# Side Chains at the Interface of a Minibinder and a Response Regulator

The target was a response regulator from a Deltaproteobacteria bacterium.

Target sequence: MASASAGILCALTRSMSNTAKKILIADSNETSRQSLRAFINGLGHEVFEAATGPEVIDRASSIHPDLIMMDLILPGMNGDEATARLKRNMSTRNIPVVINTGWTTACNVEERADRALNAGAAEILYRPFYFPMLRDVLRSYLLA

Starting binder sequence: MKKRKIKTLSLTPLKGMDPSYPVLWGIDGLVIISALDKETHKLKITTTDPKGNTKIQELPGPDDDEDFTIYRELYVDDDGNQEVVFKLRQ

Predicted structure:
Amino acid sequence: MASASAGILCALTRSMSNTAKKILIADSNETSRQSLRAFINGLGHEVFEAATGPEVIDRASSIHPDLIMMDLILPGMNGDEATARLKRNMSTRNIPVVINTGWTTACNVEERADRALNAGAAEILYRPFYFPMLRDVLRSYLLA
Amino acid sequence: MKKRKIKTLSLTPLKGMDPSYPVLWGIDGLVIISALDKETHKLKITTTDPKGNTKIQELPGPDDDEDFTIYRELYVDDDGNQEVVFKLRQ
């Protein structure tokens, strides 16, 4: 662990390091998960998956991912409530949560997205979603 | 041509984006991913419906460096049979 003199060395090492991270993708749609996994794996990161809200909670606790990308609409528990639960739990509250959502007439997506932000989500990414933006999103939240 | 168009979804990629990279759409319970195959110059469109059924369709790709829109049009005939037609417009 870094000390004052080791901090200078760590800062130099950190600026030159490209360390693989653990990304949890929560989306009920297999096509979405497979496509995101392939792209994020290509960026050099390890991907874990969840298909439901309760699963995202369980897997966040067991895997301790470096970032969660989560659909707003999930079976069992929507992303706004899942975010609230993650942020209230001491073991998962520090994991950045990025919401990636499409549009549906089944609910007011913007109101639910606002609830996710108020619960502590870091950002809402509305679809259409252009995959190269993942590089910038991951850089924003993984270099901590 | 007894078919009547009953629904259109417009899928417009962001301006200036390289279409060979995927774009993920989510609208009306559909998950749609579009990406241009540079070797064949065909735009591959993968659609998953709410039941999880996946369909892959291809269109001739757009001209280089031009903006485009993908239209997903739903038609119904007098017997109630439905057809999905994708169109590309620039």

Every complex described here was modelled, and every binding outcome was a prediction rather than a measurement.

## The first strands and the loop beside target Tyr130

The first variant carried L11H, at a leucine in the binder's first strand that had no steady contact with the target. Its predicted grip loosened relative to the starting design, our incumbent. The variant could not be placed reliably on the target, so the contacts offered no explanation.

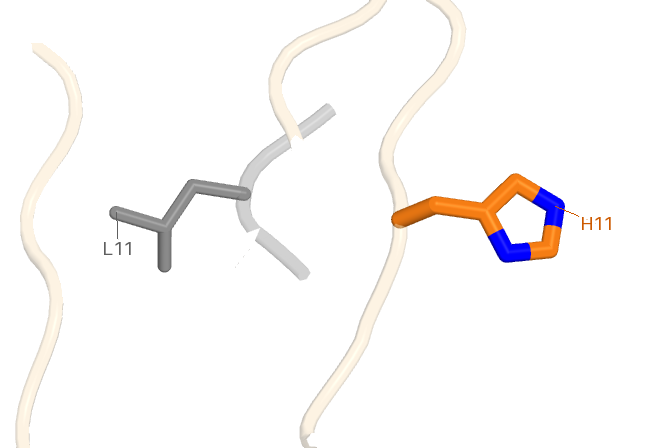
L11H laid onto the earlier design's pose, with the old side chain gray and the new one orange; target residues, blue in close-ups, are too distant to be drawn. Dashes in these pictures mark polar contacts in a single prediction; the discussion ignores those that don't recur across predictions.

D18L replaced a loop aspartate whose backbone hydrogen-bonded to target Tyr130. Predicted binding deteriorated sharply versus the incumbent, and no dependable pose emerged. Although the bond came from the backbone, the aspartate side chain may have helped shape the loop that presented it.

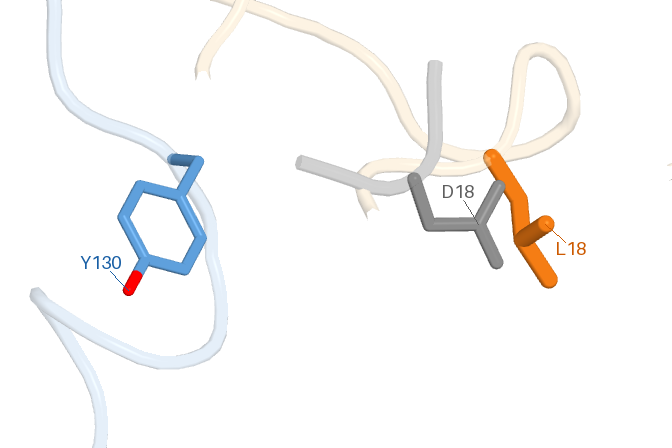
D18L, shown with target Tyr130.

Next the binder was modified through I27V, shortening a second-strand isoleucine that only grazed target Trp103. Its computed affinity fell. Valine grazed the same ring, so the contacts did not account for the loss.

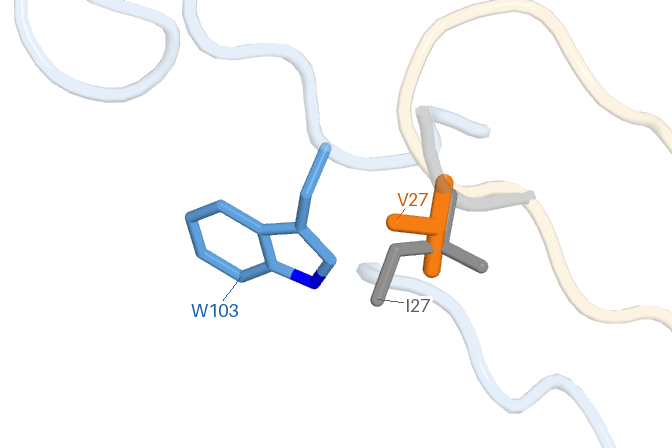
I27V beside target Trp103.

P22F changed a loop proline that rested against target Phe131 and shared a backbone hydrogen bond with it. Incorporating it greatly reduced predicted affinity and left the binder's placement uncertain. Proline restricts its own backbone, and that stiffness may have held the loop ready to pair with the target.

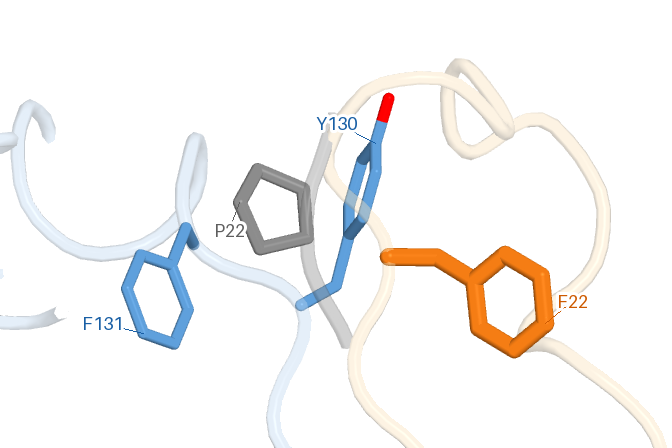
P22F laid onto the earlier design's pose, with target Tyr130 and Phe131.

D18E returned to the aspartate whose backbone bonded to target Tyr130, keeping the charge and adding a methylene group. Once it was made, the modelled interaction was severely undermined, again without a trustworthy pose. Since leucine and glutamate both fared badly, the loop probably depended on aspartate's particular geometry, and charge alone was not enough.

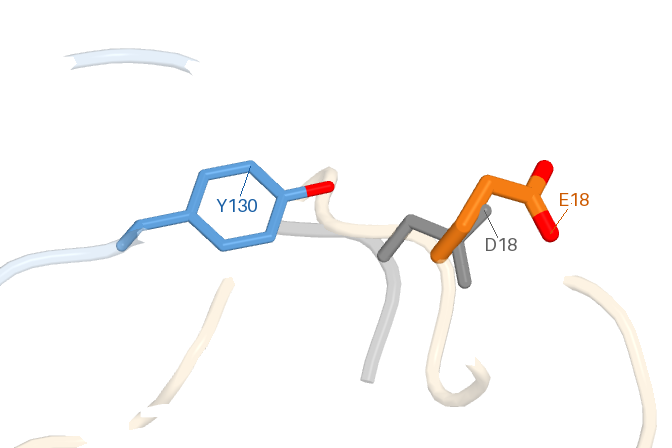
D18E, shown with target Tyr130.

P13F put an aromatic ring in the first strand, where proline had made no lasting target contact. The predicted grip tightened, and this variant became the incumbent. Phe13 lay against target Tyr130, while binder Lys7 reached target Trp103 and binder Leu9 and Leu11 met target Pro128. Binder Ile33 lost touch with target Thr31. The aromatic pairing probably helped, and removing a proline, which fits poorly in most strands, may have let the whole strand settle against the target.

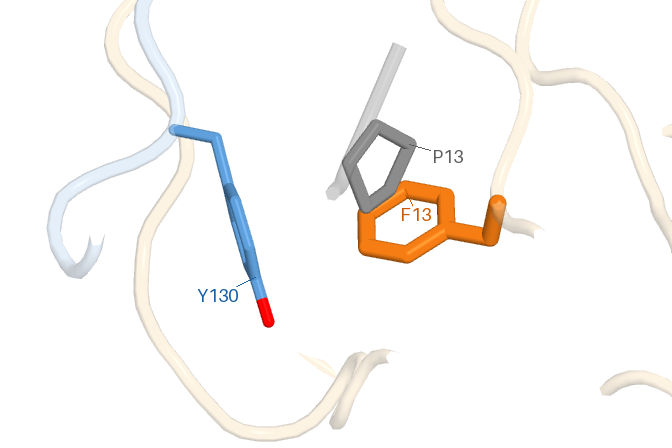
P13F with target Tyr130, the old binder laid onto the new pose.

## The second strand and its surroundings

With Phe13 carried forward, one variant combined I6S, S10P and L24F. Binder Ile6 had no steady partner, Ser10 brushed target Pro128, and Leu24 leaned on target Arg127 while pairing backbones with target Phe129. Predicted binding deteriorated versus the incumbent.

Phe24 kept those contacts and added packing against target Ser32, Phe129 and Phe131, while Ser6 and Pro10 held nothing. However, binder Lys7 and Leu9 lost their contacts, and binder Gly26 lost its backbone hydrogen bond to target Trp103. Proline may have distorted the first strand, though the substitutions could not be judged separately.

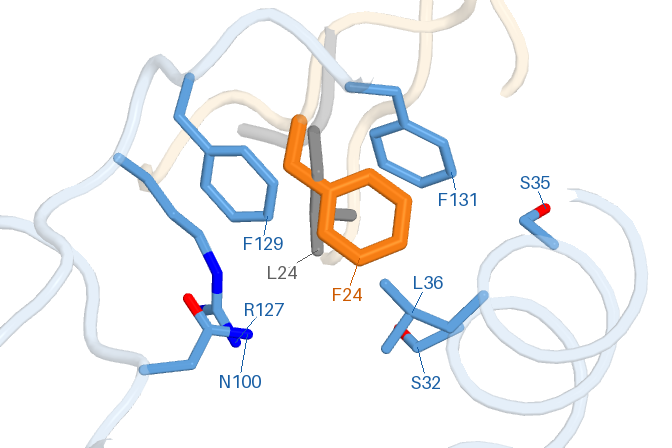
L24F among target residues including Ser32, Arg127, Phe129 and Phe131.

Through E39K, the binder had a charge reversed at a loop position with no steady target contact. Its expected affinity held about level, and the incumbent stayed. Lysine found no partner either, which suggested that charge there mattered little to the interface.

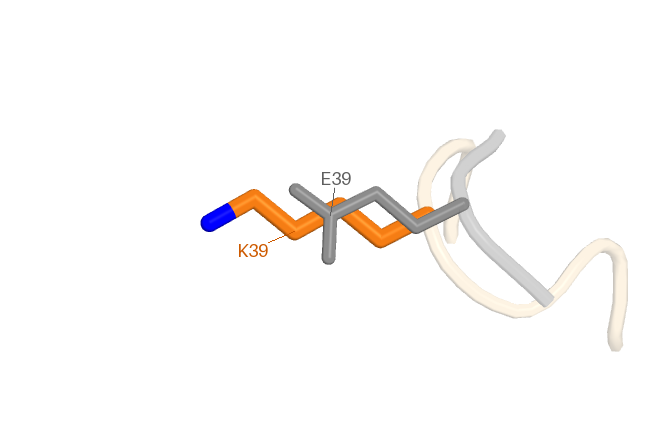
E39K, with no target residue near enough to draw.

M17Y, Y21L and I56E came together. In the binder's loop, Met17 touched target Tyr130, and Tyr21 touched target Phe39 and Pro132; Ile56, in the fifth strand, had no regular partner. Incorporating the set reduced predicted affinity.

Tyr17 still met target Tyr130, Leu21 exchanged target Phe39 for Tyr130, and Glu56 stayed out of contact. Binder Leu24 also gained target Phe131. The loss could have come from the repacked loop or from putting a charge in place of a strand-favoring isoleucine.

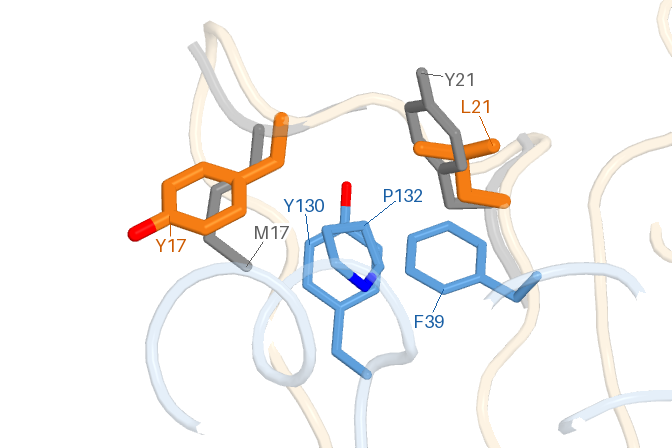
Y21L and M17Y with target Phe39, Tyr130 and Pro132.

I27V then came up again, now in a background where binder Ile27 sat against target Trp103. Once it was made, the predicted interaction was roughly preserved, and the incumbent remained. Valine kept that packing, although binder Gly26 lost its bond to target Trp103 and binder Val31 left target Ser32. The cost of this substitution evidently depended on the surrounding design.

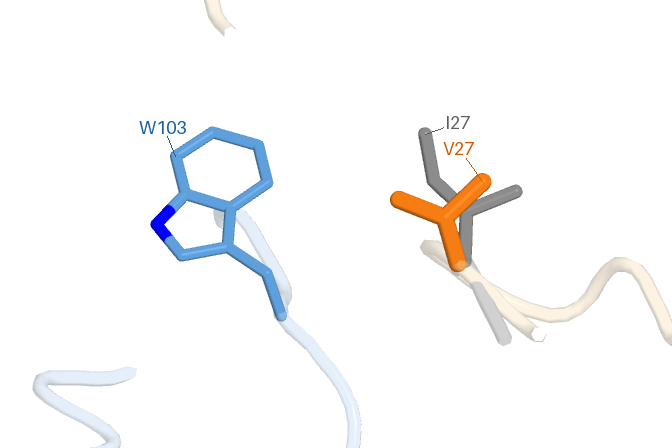
I27V, shown with target Trp103.

Another variant joined L24V, L74V and Q82K. Binder Leu24 engaged target Arg127 and the Phe129 backbone, Leu74 in the sixth strand touched target Trp103, and Gln82 in the seventh skimmed target Thr105. The modelled grip loosened greatly, and no reliable complex was found. Valine is shorter than leucine and branches closer to the backbone, which might have spoiled packing at either site, but no single substitution could be blamed.

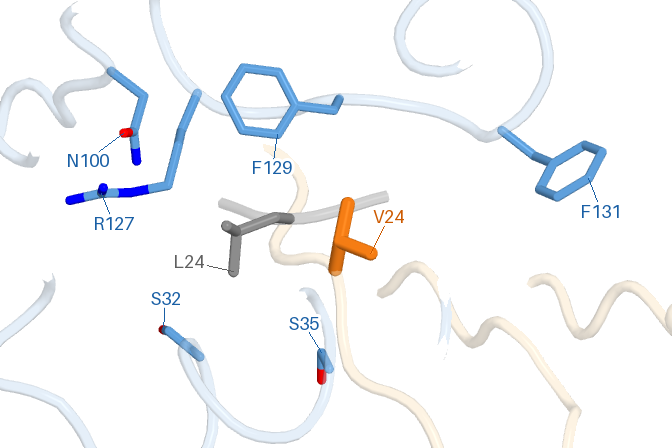
L24V among target residues including Ser32, Arg127, Phe129 and Phe131.

S10M, W25Y and T48K altered separate strands. Binder Trp25 rested on target Pro128, which Ser10 touched only lightly, and binder Thr48 lay against target Thr31. Computed binding deteriorated steeply versus the incumbent, leaving the pose unresolved. A smaller ring over the target's proline and a long, charged chain in place of a compact threonine were both plausible causes.

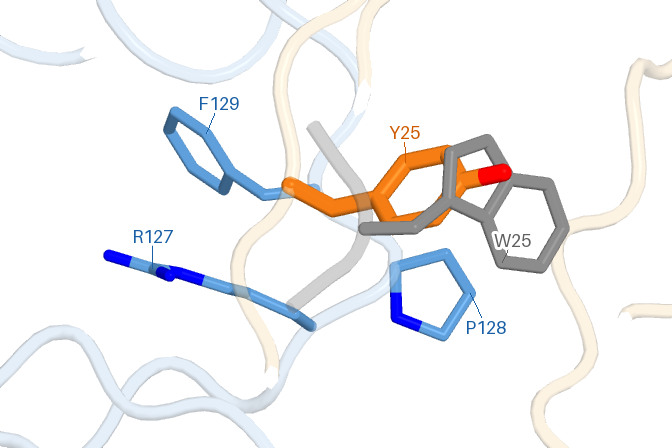
W25Y laid onto the earlier design's pose, with target Arg127, Pro128 and Phe129.

## Around target Ser32, Ser35 and Arg127

It was through I32A that the binder changed next, at a third-strand isoleucine with no steady target contact. Its predicted affinity rose greatly, making this the new incumbent. Ala32 did not engage the target either. Instead, binder Leu24 gained target Ser32 and Phe131, and binder Ile33 gained target Ser35, while binder Leu74 released target Trp103. The effect therefore seemed indirect: removing bulk may have let the neighboring residues sit more snugly against the target's helix.

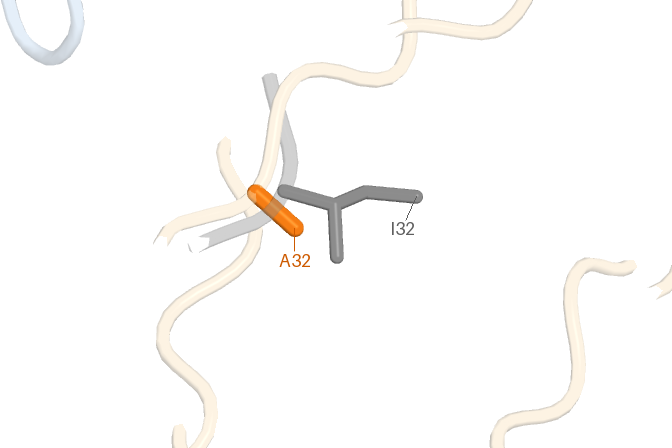
I32A, with no target residue close enough to appear.

On top of Phe13 and Ala32 came S10K, G26S and L43F. Binder Ser10 brushed target Pro128, Gly26 paired backbones with target Trp103, and Leu43 in the fourth strand had no steady partner. Incorporating them boosted predicted affinity, and all three passed into the incumbent.

Ser26 kept the backbone bond and added a hydrogen bond to target Arg127. Lys10 still only brushed the target's proline, Phe43 remained out of contact, and binder Leu9 lost target Pro128. A small hydroxyl suits an arginine partner in tight quarters, so the new bond was an appealing explanation, but G26S was never tested alone.

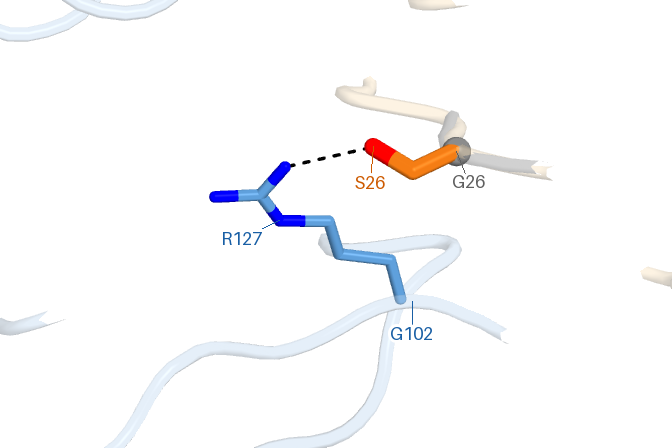
G26S with target Gly102 and Arg127.

P22M, L24F and I33Y each enlarged a side chain. Binder Pro22 held target Phe131, Leu24 nestled among target Ser32, Arg127 and Phe131, and Ile33 met target Ser35. Once they were made, the predicted interaction was badly undermined.

Met22 retained proline's contacts, Phe24 added packing with target Phe129, and Tyr33 added target Phe131. Binder Leu9 and Ser26 gained packing too. Yet binder Tyr21 lost target Phe39, Val31 lost target Asn29, and Thr48 lost a hydrogen bond to target Thr31. The combined bulk may have levered the binder away from the target's helix and its adjoining loop.

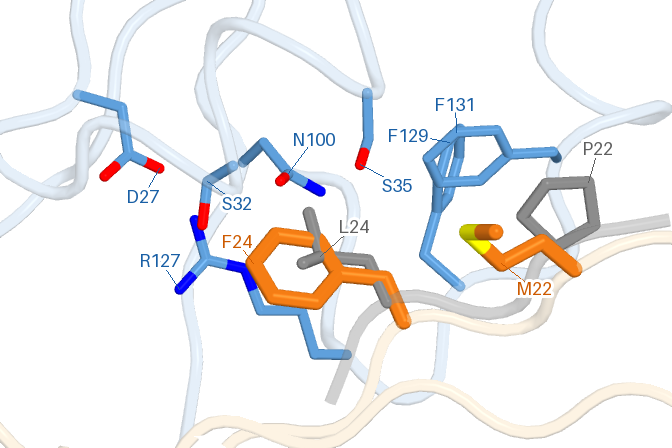
L24F and P22M with target residues including Ser32, Arg127, Phe129 and Phe131.

## The patch around target Phe131 and Pro132

Y21Q modified the binder's loop by removing the ring that touched target Phe39 and Pro132. Computed affinity held about steady, so the incumbent kept its tyrosine. Gln21 lay against target Tyr130 and Pro132, suggesting that neither an aromatic ring here nor the contact with target Phe39 was essential.

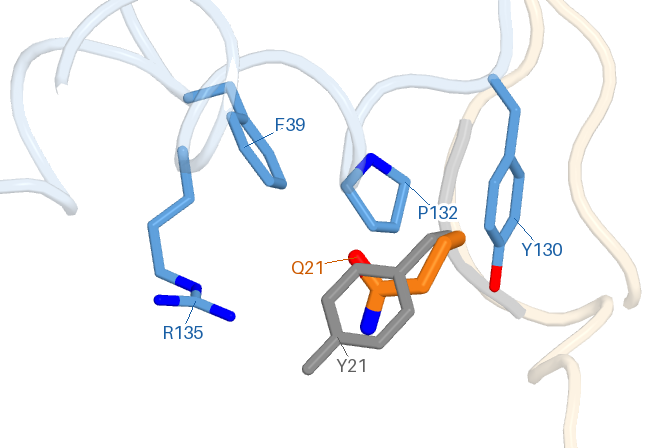
Y21Q with target Phe39, Tyr130, Pro132 and Arg135.

F13Y, P22E and I27R changed the binder residues lying against target Tyr130, Phe131 and Trp103, respectively. The variant's predicted grip loosened drastically, and its position on the target could not be established. Placing charges where nonpolar side chains had met aromatic rings may have been costly, as may losing the proline's rigidity. The added hydroxyl at position 13 could not be assessed separately.

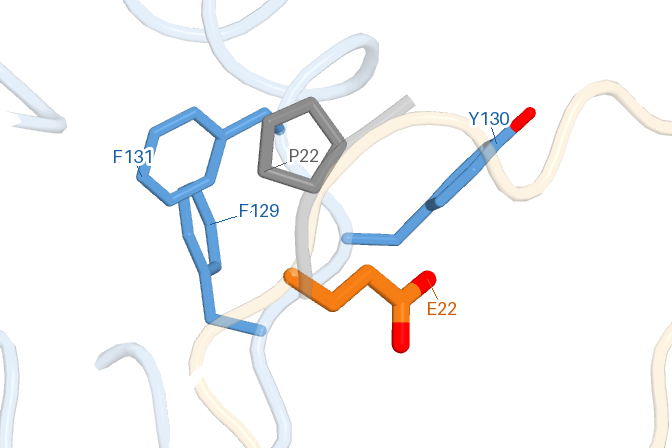
P22E laid onto the earlier design's pose, with target Phe129, Tyr130 and Phe131.

Y21F removed just the hydroxyl from the binder tyrosine beside target Phe39 and Pro132. Predicted binding held roughly steady versus the incumbent, which was retained. Phenylalanine kept both contacts, so the hydroxyl apparently contributed little.

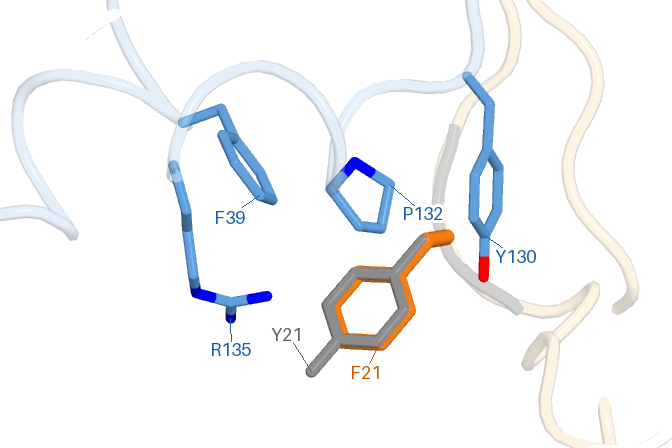
Y21F with target Phe39, Tyr130, Pro132 and Arg135.

The binder was also modified through Y21H, L24A and I33Q. Its Tyr21 touched target Phe39 and Pro132, Leu24 filled the space by target Ser32, Arg127 and Phe131, and Ile33 met target Ser35. Predicted affinity fell sharply.

His21 touched target Tyr130 and Pro132, as the tolerated glutamine had. Ala24 kept its backbone bond and target Phe131 but no longer reached target Ser32 or Arg127. Gln33 hydrogen-bonded to target Ser35, and binder Leu9 and Ser26 gained packing, but Ser26 and Thr48 lost their hydrogen bonds to target Arg127 and Thr31. An underfilled space at position 24 was a likely contributor, though it was not isolated.

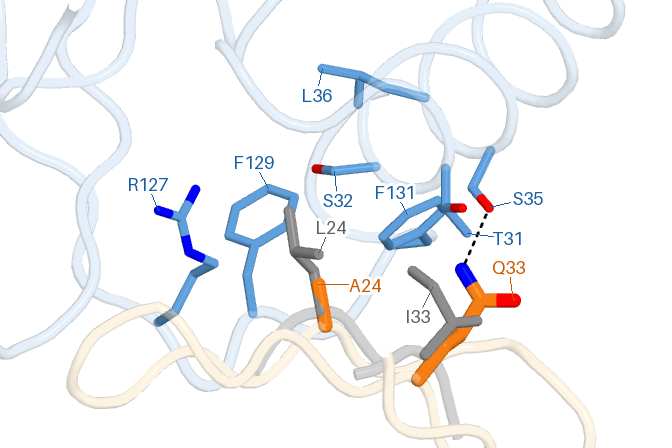
L24A and I33Q with target residues including Thr31, Ser32, Ser35, Arg127 and Phe131.

## The interface as a whole

The best design overall carried S10K, P13F, G26S, I32A and L43F, and was predicted to bind far better than the start, in a confidently modelled complex.

Final binder sequence: MKKRKIKTLKLTFLKGMDPSYPVLWSIDGLVAISALDKETHKFKITTTDPKGNTKIQELPGPDDDEDFTIYRELYVDDDGNQEVVFKLRQ

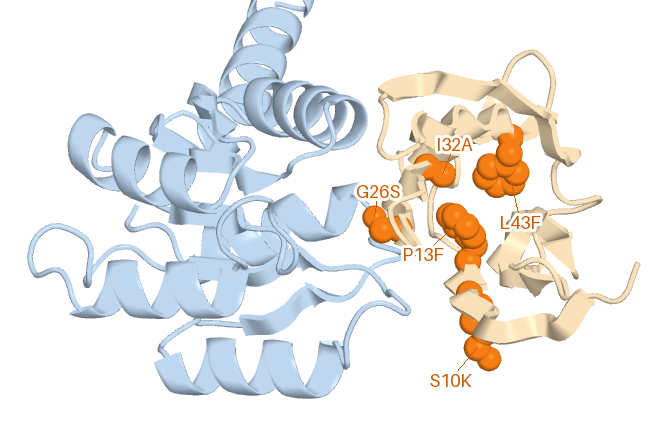
The whole final complex, with the target pale blue, the binder pale orange and the side chains that differ from the start as orange spheres.

So what did this target want from a binder? The predictions favored a strand and flanking loops that paired backbones with the target: binder Pro22 with Phe131, Leu24 with Phe129, and Ser26 and Asp28 with Trp103. Binder Asp28 also hydrogen-bonded to target Thr104 and Thr105.

Around that framework, they favored nonpolar cover for the target's rings, with binder Phe13 and Met17 on target Tyr130, Leu11, Val23 and Trp25 on target Pro128, and Ile27 on target Trp103. They also favored aspartate at binder position 18, a small residue at 32 and, on the evidence of combined substitutions only, a medium-sized leucine at 24 and a small hydrogen-bonding side chain at 26. Binder Val31, Ile33 and Thr48 held the target's stretch from Asn29 to Ser35, while position 21 accepted glutamine or phenylalanine.

The predictions argued against replacing binder Asp18 or Pro22, putting histidine at 11, and making combinations that resized Leu24, added proline to the first strand or set charges against the target's aromatic rings. Extra local contacts were a poor guide when others were lost elsewhere, and the predictions rewarded side chains that let the whole interface fit together.